Designing a nanobody against an archaeal RelE/StbE toxin

A binder at this site had to cover exposed hydrophobic side chains lying among acidic and basic ones. Burying nonpolar surface is generally favorable, but stripping water from a neighboring charge is costly unless a polar partner takes its place. The site spanned strands, loops and helices of an archaeal mRNA interferase toxin of the RelE/StbE family, from a type II toxin-antitoxin system. All structures and effects on binding described here were computed, and none was tested experimentally.

Target sequence: MSFKILLHPKAKEFLEKVDNESKRRFKNKIKELTHHPNKGKRLKYSNFWSLRVGDYRVIYEIDEEKKRVIILFIGHRKSVYDDFSKLF

Starting nanobody sequence: EVQLVESGGGVVQPGGSLRLSCVASRISLDFNVMAWYRQTPGNQRDWLATITSSGRTYYADSVKGRFTVSRDNAKNTVYLQMNSLRPEDTALYYCRDLIELYWGQGTLVTVSS

Co-folded model of the target and the binder:
Amino acid sequence: MSFKILLHPKAKEFLEKVDNESKRRFKNKIKELTHHPNKGKRLKYSNFWSLRVGDYRVIYEIDEEKKRVIILFIGHRKSVYDDFSKLF
Amino acid sequence: EVQLVESGGGVVQPGGSLRLSCVASRISLDFNVMAWYRQTPGNQRDWLATITSSGRTYYADSVKGRFTVSRDNAKNTVYLQMNSLRPEDTALYYCRDLIELYWGQGTLVTVSS
Repeated sequence: MSFKILLHPKAKEFLEKVDNESKRRFKNKIKELTHHPNKGKRLKYSNFWSLRVGDYRVIYEIDEEKKRVIILFIGHRKSVYDDFSKLF
Repeated sequence: EVQLVESGGGVVQPGGSLRLSCVASRISLDFNVMAWYRQTPGNQRDWLATITSSGRTYYADSVKGRFTVSRDNAKNTVYLQMNSLRPEDTALYYCRDLIELYWGQGTLVTVSS
């Protein structure tokens, strides 16, 4: 079973700003969600997910009906959940 | 740039209903996280409801059961259905893109007899 990966423009912008080695690392980890969308950690009291890439977290949603993983934003573990809190 | 345009506000009697619309441009609502807020004079904007990229919804306790957020991806529009309106619901209503943090211009709702 295969999920399509969609990147929100904000997540795409983050990836364009990092060096090429880091960009490849993020892309490889995100690509794992194609076949294993629940590989990350589901965030408590929500249906948002967090995928660890070193000191960074990739915040995403799984749309089971449309078979899509939507990458919303990427941030450092120390600050990413401040941005997450704005979703409510 | 992303633009959000609210409409559907107006004057309604207590107990009445209104449906607000928020039309987005230059971004697909299909994979975005959108919210409704309201503001009364002299106060900060209060969060009311969120609809996520997967279509899940969340509500503030003050509106739960009375307000429903929804979207129509074909029209790139988010809606707020407001039922059982009270005078306390009188406010300027805004939609917001929660990922890029853009605000709409607002639409006024007045609940008065």

Residues are numbered sequentially along each chain, without an antibody numbering scheme. The 113-residue nanobody met the target through its three binding loops, CDR1, CDR2 and CDR3, and part of its framework. Every mutation was in the nanobody, and each variant was built from and compared with the parent sequence, meaning the best design up to that point.

The first variant was p.Tyr58Ala in CDR2, where tyrosine had hydrogen-bonded to the backbone of target Asn47 and rested against target Phe88. The change was predicted to hurt binding and was not kept. Alanine made no steady contact with the target, probably because a methyl group could replace neither the reach of the ring nor its hydroxyl.

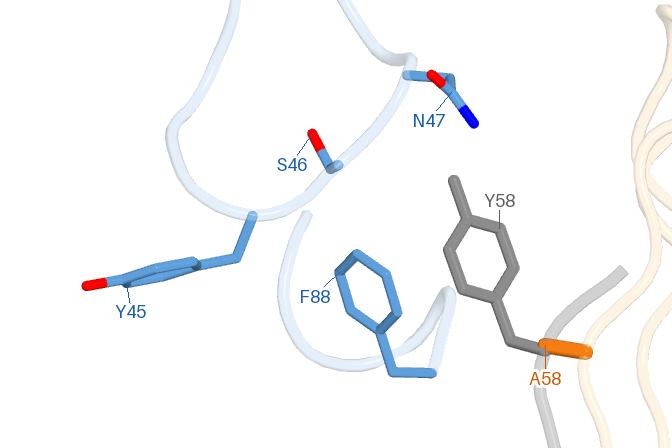
The p.Tyr58Ala site, with the old side chain in gray, the new one in orange, and target Tyr45, Ser46, Asn47 and Phe88 in blue. Only one of the repeated predictions is pictured each time, with dashes for its possible hydrogen bonds; the discussion ignores those that don't recur across predictions.

Next came p.Asn32His + p.Thr50Trp. Asn32 in CDR1 had hydrogen-bonded to target His8, and Thr50 in CDR2 to the backbone of target Leu87. For this binder, the pair was predicted to hinder binding severely, and it was dropped. The nanobody could no longer be placed reliably on the target. Tryptophan may have been too bulky, but the effects of the two mutations could not be separated.

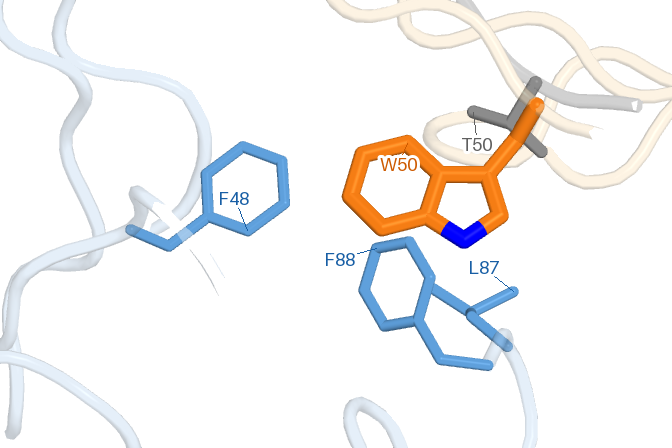
The p.Thr50Trp mutation beside target Phe48, Leu87 and Phe88.

The p.Thr50Leu variant changed only the threonine that bonded to the backbone of target Leu87. The prediction was reduced binding, so threonine stayed. Leucine lay against target Phe88, and this particular nonpolar contact apparently did not repay the lost hydrogen bond.

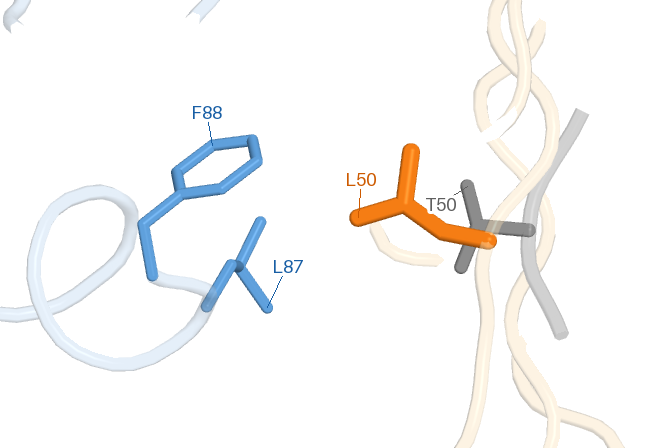
The p.Thr50Leu mutation with target Leu87 and Phe88.

In p.Asn32Tyr, an aromatic ring replaced the small amide that bonded to target His8. The predicted outcome was a loss of affinity, and the parent sequence stood. Tyrosine touched His8 without a hydrogen bond. Elsewhere, binder Tyr58 gained a bond to target Asn47 and binder Leu101 reached target Lys86, while binder Ser53 left target Ile70. A compact polar partner seemed to suit the histidine better, despite the added contacts.

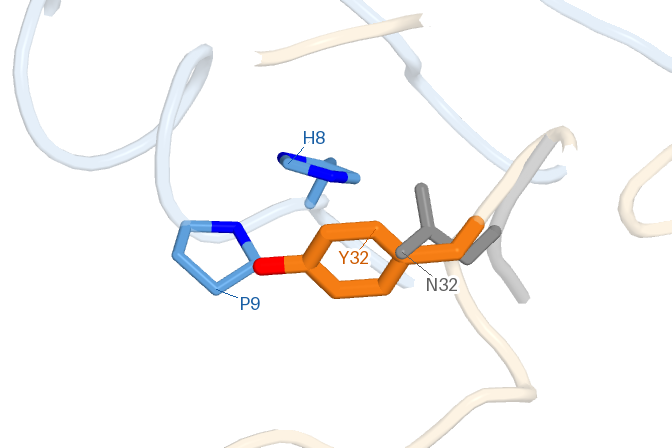
The p.Asn32Tyr mutation near target His8 and Pro9.

The p.Phe31Ser mutation removed a CDR1 ring that had lain against target His8, Pro9 and Ile70. Following this change, the modeled complex showed greatly impaired binding, and the variant was set aside. No dependable binding arrangement emerged. A small polar serine probably left too little nonpolar surface to anchor the loop.

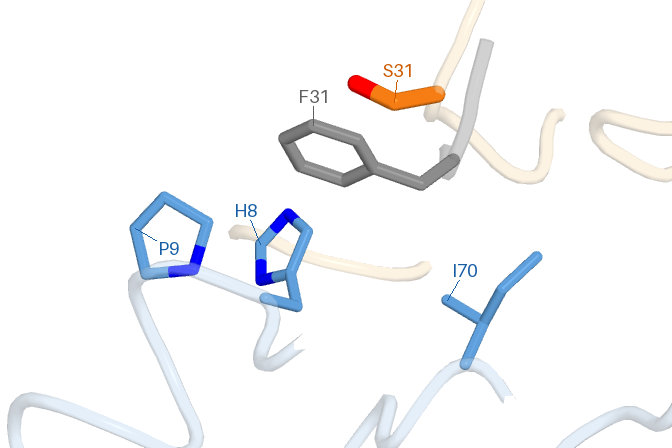
The p.Phe31Ser mutation with target His8, Pro9 and Ile70.

Back in CDR2, p.Arg56Tyr replaced an arginine that had leaned on target Asn47. The change was expected to hurt binding and was not retained. Tyrosine still touched Asn47, but binder Trp47 lost target Phe88 and binder Ser53 lost target Ile70. The rigid ring may have shifted the nanobody enough to disturb packing elsewhere.

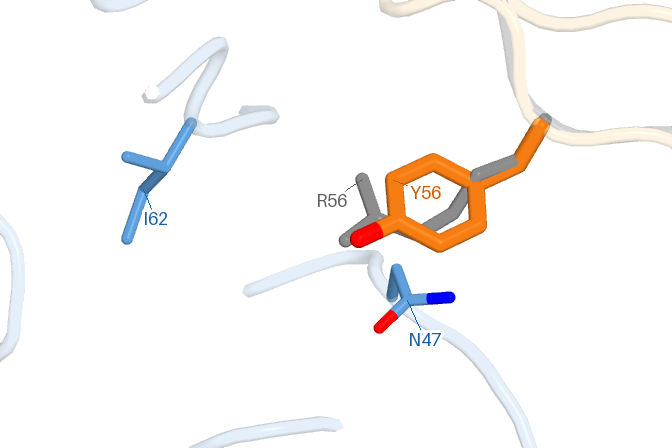
The p.Arg56Tyr mutation near target Asn47 and Ile62.

With p.Val33Leu, the CDR1 side chain touching target Leu72 grew by one carbon. For this binder, the mutation was predicted to hinder binding, so valine remained. Leucine reached both target Phe48 and Leu72, but binder Tyr58 parted from target Phe88, and binder Ile99 lost its backbone hydrogen bond to target Lys10. The extra volume plausibly acted as a wedge between the two surfaces.

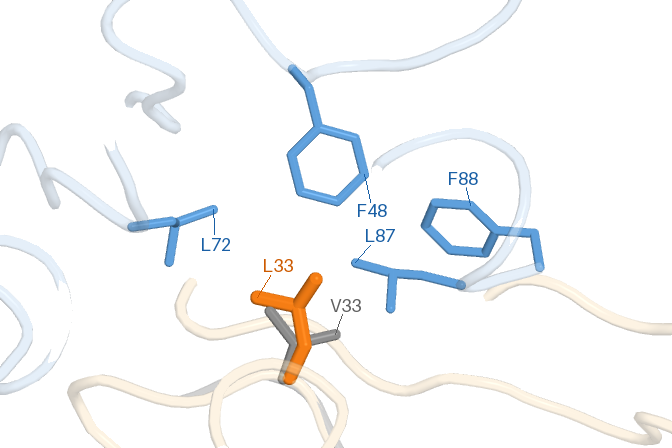
The p.Val33Leu mutation among target Phe48, Leu72, Leu87 and Phe88.

The p.Ser53Glu variant altered a CDR2 serine that had touched target Ile70 and hydrogen-bonded to target Glu61 through both its backbone and its hydroxyl. The prediction was sharply reduced binding, and the mutation was discarded. The model gave no trustworthy placement from which to read contacts. Repulsion between the new carboxylate and Glu61 was a likely cause, perhaps compounded by the longer side chain.

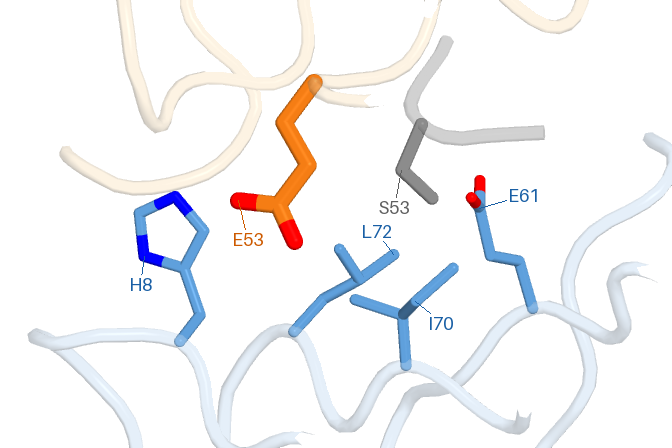
The p.Ser53Glu mutation with target His8, Glu61, Ile70 and Leu72.

In CDR3, p.Leu98Gln replaced a leucine that had rested on target Leu87. The predicted outcome was a gain of affinity, and this variant became the parent sequence. Glutamine preserved the Leu87 contact and added a hydrogen bond to the backbone of target Lys86. Its methylene groups could apparently do the packing while its amide satisfied an available backbone group.

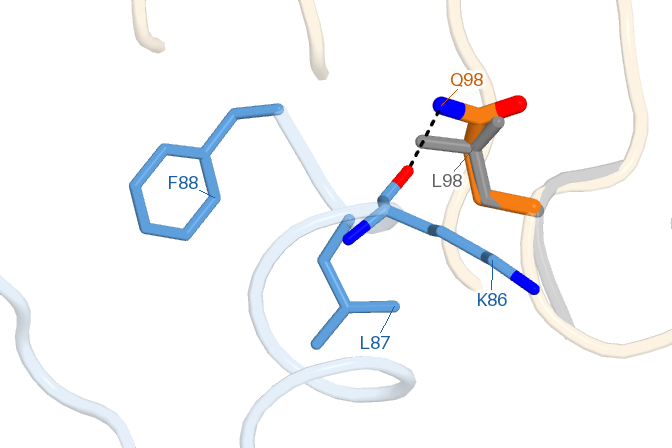
The p.Leu98Gln mutation beside target Lys86, Leu87 and Phe88.

On that background came p.Ser53Asp + p.Glu100Tyr. Ser53 had bonded to target Glu61 and touched target Ile70, while Glu100 in CDR3 lay against target His8 and Lys10. Following the two mutations, the complex showed greatly impaired predicted binding, and neither was kept. Its geometry was too uncertain to interpret. An acid beside Glu61 was again a reasonable suspect, although the tyrosine could also have contributed.

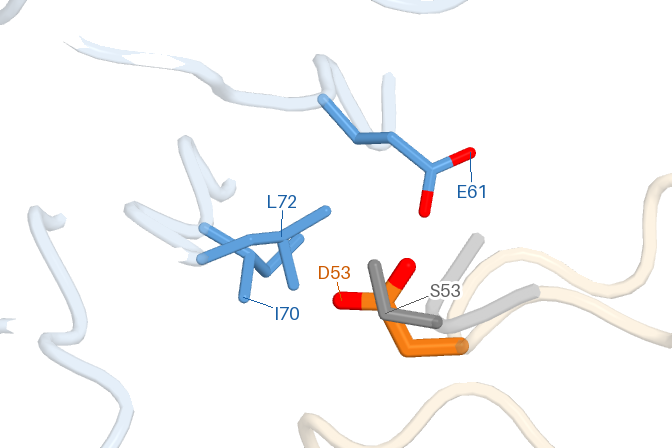
The p.Ser53Asp mutation, with the variant laid onto the earlier design's pose, near target Glu61, Ile70 and Leu72.

The p.Arg56Lys variant exchanged the arginine against target Asn47 for another flexible, positively charged residue. The change was predicted to be about neutral for binding, so arginine stayed. Lysine made the same contact, suggesting that the guanidinium group had no special role there.

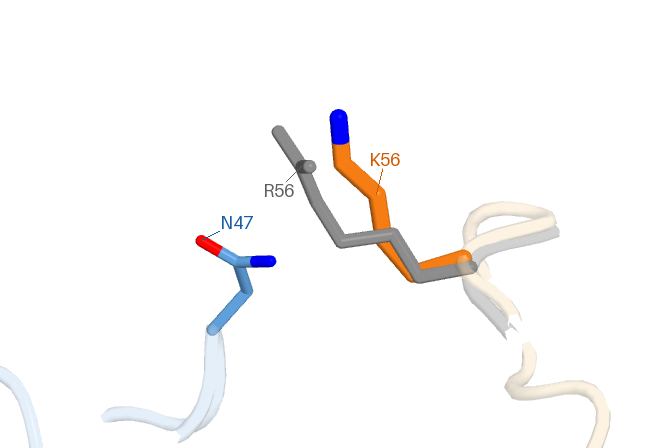
The p.Arg56Lys mutation next to target Asn47.

In p.Phe31Ile, a branched aliphatic side chain replaced the ring that covered target His8, Pro9 and Ile70. For this binder, the mutation was predicted to help binding, and it joined Gln98 in the parent sequence. Isoleucine retained only the Ile70 contact, while binder Ile27 now settled against target Pro9. Read alongside the serine variant, this suggested that position 31 needed hydrophobic character, and that a smaller nonpolar group let the surrounding loop fit better.

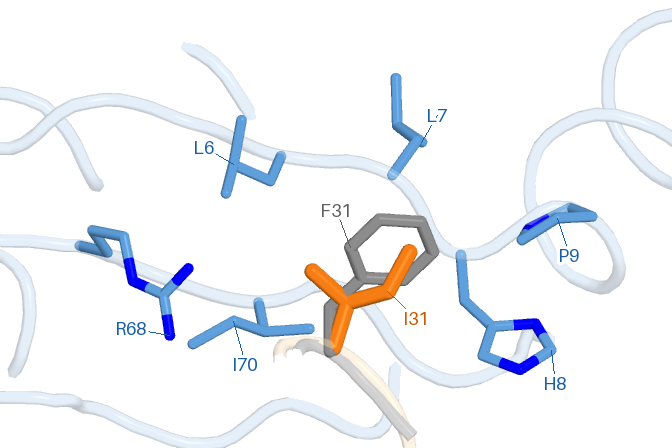
The p.Phe31Ile mutation among target Leu6, Leu7, His8, Pro9, Arg68 and Ile70.

The neighboring mutation p.Asp30Glu lengthened an acid that, in this parent sequence, formed salt bridges with target Lys66 and Arg68 and bonded to Arg68 through its own backbone. The prediction was essentially no effect on binding, and aspartate was retained. Glutamate kept both salt bridges but lost the backbone bond, while binder Ile27 gained target His8 and binder Ile31 gained target Leu6. With the charge pairing preserved, these other changes may have canceled out.

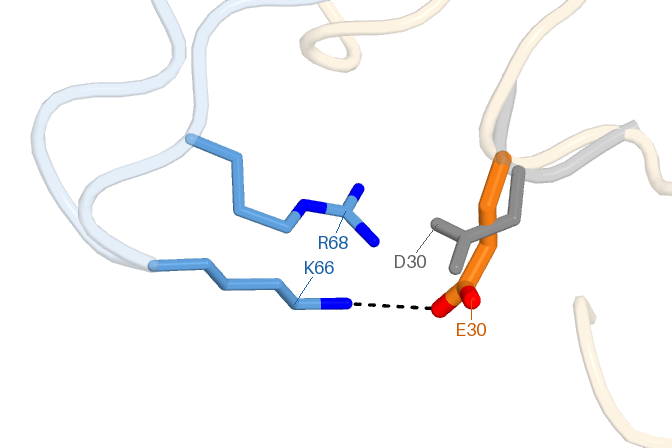
The p.Asp30Glu mutation with target Lys66 and Arg68.

The p.Ser53Leu variant put a larger, nonpolar residue in place of the serine that bonded to target Glu61 and touched target Ile70. The predicted outcome was a large loss of affinity, and it was not carried forward. Leucine kept the backbone bond and pressed against target Glu61, Ile70 and Leu72. Binder Ile99 gained a backbone bond to target Lys10, but binder Ile27, Asp30 and Val33 lost their respective contacts with target Pro9, Lys66 and Leu72. Bulk here seemed to unseat CDR1, and it may also have shielded Glu61 from water.

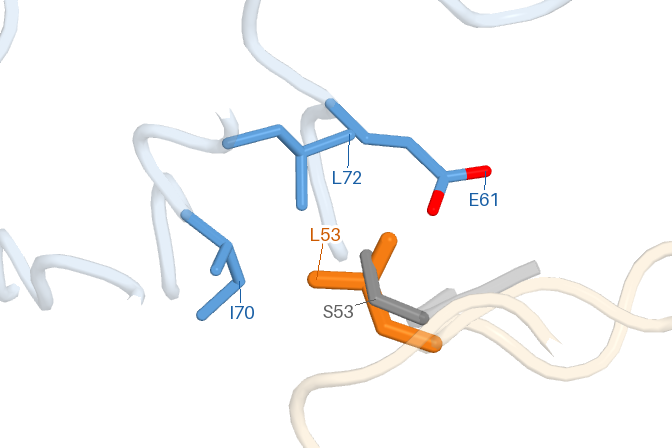
The p.Ser53Leu mutation beside target Glu61, Ile70 and Leu72.

In CDR3, p.Leu101Ala shortened a leucine that lay against target Lys86. Following the mutation, the modeled complex showed roughly unchanged binding, and the parent sequence stood. Alanine had no persistent target contact, which implied that the leucine contact had been worth little.

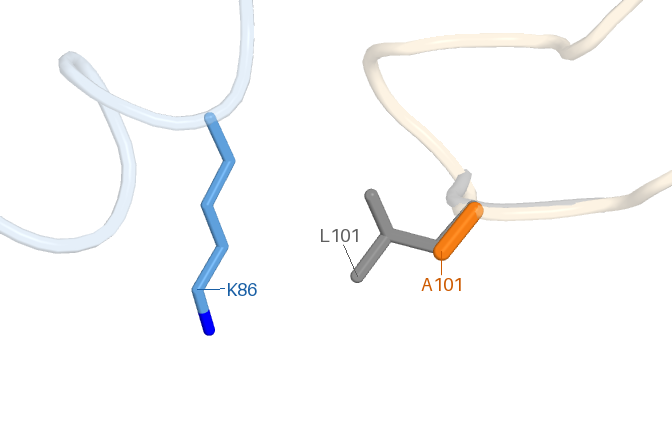
The p.Leu101Ala mutation near target Lys86.

With p.Leu101Trp, the same leucine on target Lys86 gave way to a large aromatic residue. The change was predicted to be about neutral for binding and was not adopted. Tryptophan still touched Lys86. Binder Asp30 lost its salt bridge to target Lys66, while a close approach of like charges, binder Arg71 and target Arg68, also disappeared. Tolerance of both alanine and tryptophan suggested a peripheral position.

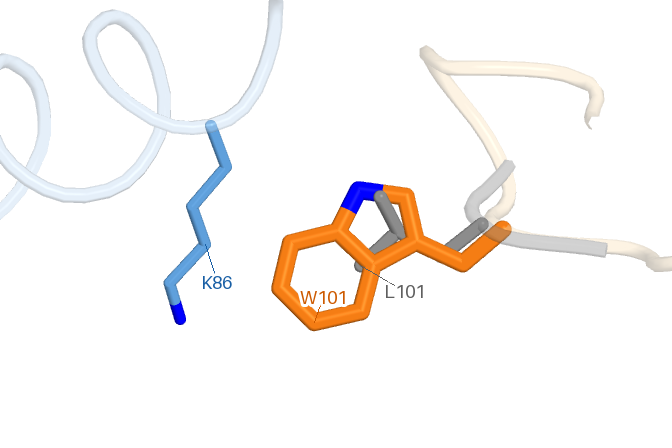
The p.Leu101Trp mutation near target Lys86.

The p.Thr50Met + p.Ser53Pro variant removed two hydroxyls from CDR2. Thr50 had bonded to the backbone of target Leu87, and Ser53 had bonded to target Glu61 while touching target Ile70. For this binder, the pair was predicted to help binding, and both mutations entered the parent sequence.

Methionine nestled against target Phe48, Leu87 and Phe88. Proline, which has no backbone amide hydrogen, kept the Ile70 contact and gave up the bonds to Glu61, though binder Thr52 and Ser54 still bonded to that acid. Binder Trp47 gained a hydrogen bond to the backbone of target Leu87, binder Ile31 reached target Leu6, and binder Arg71 no longer sat close to target Arg68. Binder Gln98 lost its bond to target Lys86 and its packing against Leu87. Flexible, unbranched methionine may have fitted where leucine and tryptophan had not, and compact proline may have steadied the loop without adding charge or much bulk. Neither was tried alone, so the credit belonged to the pair.

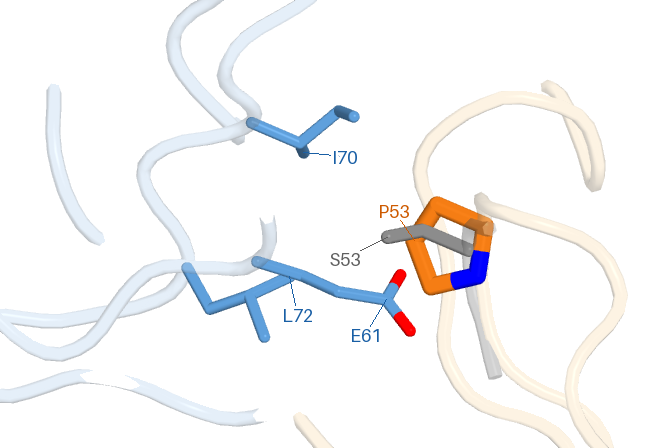
The p.Ser53Pro mutation with target Glu61, Ile70 and Leu72.

In p.Arg56Thr, a short, uncharged residue replaced the arginine resting on target Asn47. The prediction was little or no effect on binding, so arginine remained. Threonine only grazed target Asn47 and Glu61. Neither length nor positive charge appeared essential here, although tyrosine had been poorly tolerated.

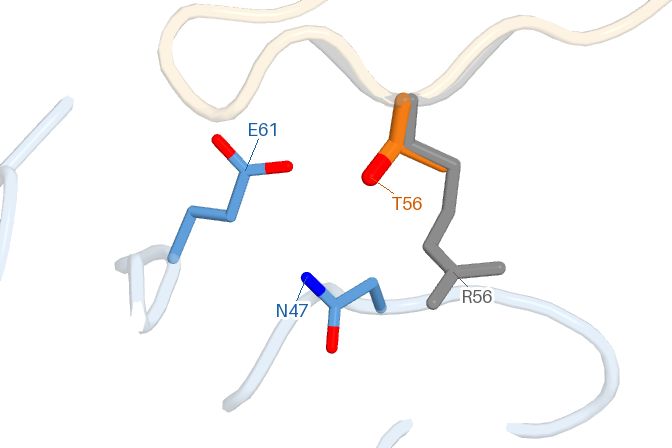
The p.Arg56Thr mutation near target Asn47 and Glu61.

The best design overall carried p.Phe31Ile + p.Thr50Met + p.Ser53Pro + p.Leu98Gln. Its predicted binding was far better than that of the starting nanobody, and its interface was modeled with confidence.

Final nanobody sequence: EVQLVESGGGVVQPGGSLRLSCVASRISLDINVMAWYRQTPGNQRDWLAMITPSGRTYYADSVKGRFTVSRDNAKNTVYLQMNSLRPEDTALYYCRDQIELYWGQGTLVTVSS

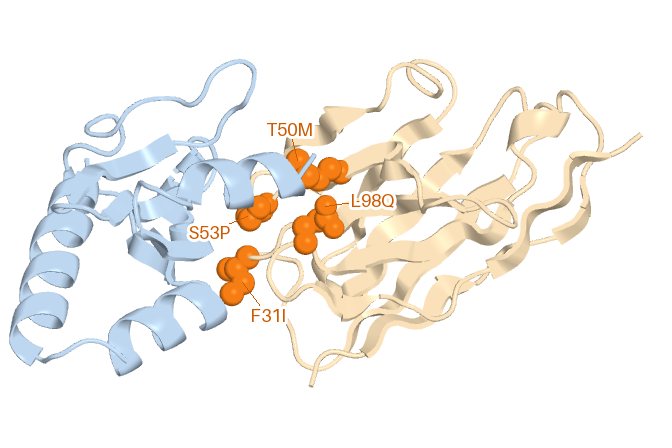
The whole final complex, with the target in pale blue, the binder in pale orange, and the side chains that differ from the start as orange spheres.

Taken together, the predictions favored closely fitted nonpolar side chains over two hydrophobic areas of the target. On the strands, binder Ile31 covered target Leu6 and Ile70, binder Pro53 also met Ile70, and binder Val33 met target Leu72. Around target Phe48, Leu87 and Phe88, the packing came mainly from binder Met50, Trp47 and Tyr58. The preferred choices were a medium-sized hydrophobic residue at 31, valine over leucine at 33, tyrosine over alanine at 58, and methionine at 50 together with proline at 53.

The favored design also gave the surrounding polar groups partners. An acid at binder position 30, with aspartate and glutamate about equivalent, paired with target Lys66 and Arg68. Binder Asn32 bonded to target His8, and binder Thr52 and Ser54 to target Glu61. Binder Tyr58 bonded to the target backbone at Asn47, while binder Trp47 and, in the final model, Gln98 did so at Leu87. Binder Ile99 covered target His8, Lys10 and Phe73, although its importance, like that of binder Trp47, Thr52 and Ser54, was never probed by mutation.

The predictions argued against an acid or a bulky side chain at binder position 53, serine at 31, tyrosine at 32 or 56, and leucine on its own at 50. They left freedom at 101 and allowed lysine or threonine at 56. Above all, they favored side chains that filled the available space while leaving the target's charges and backbone groups with partners.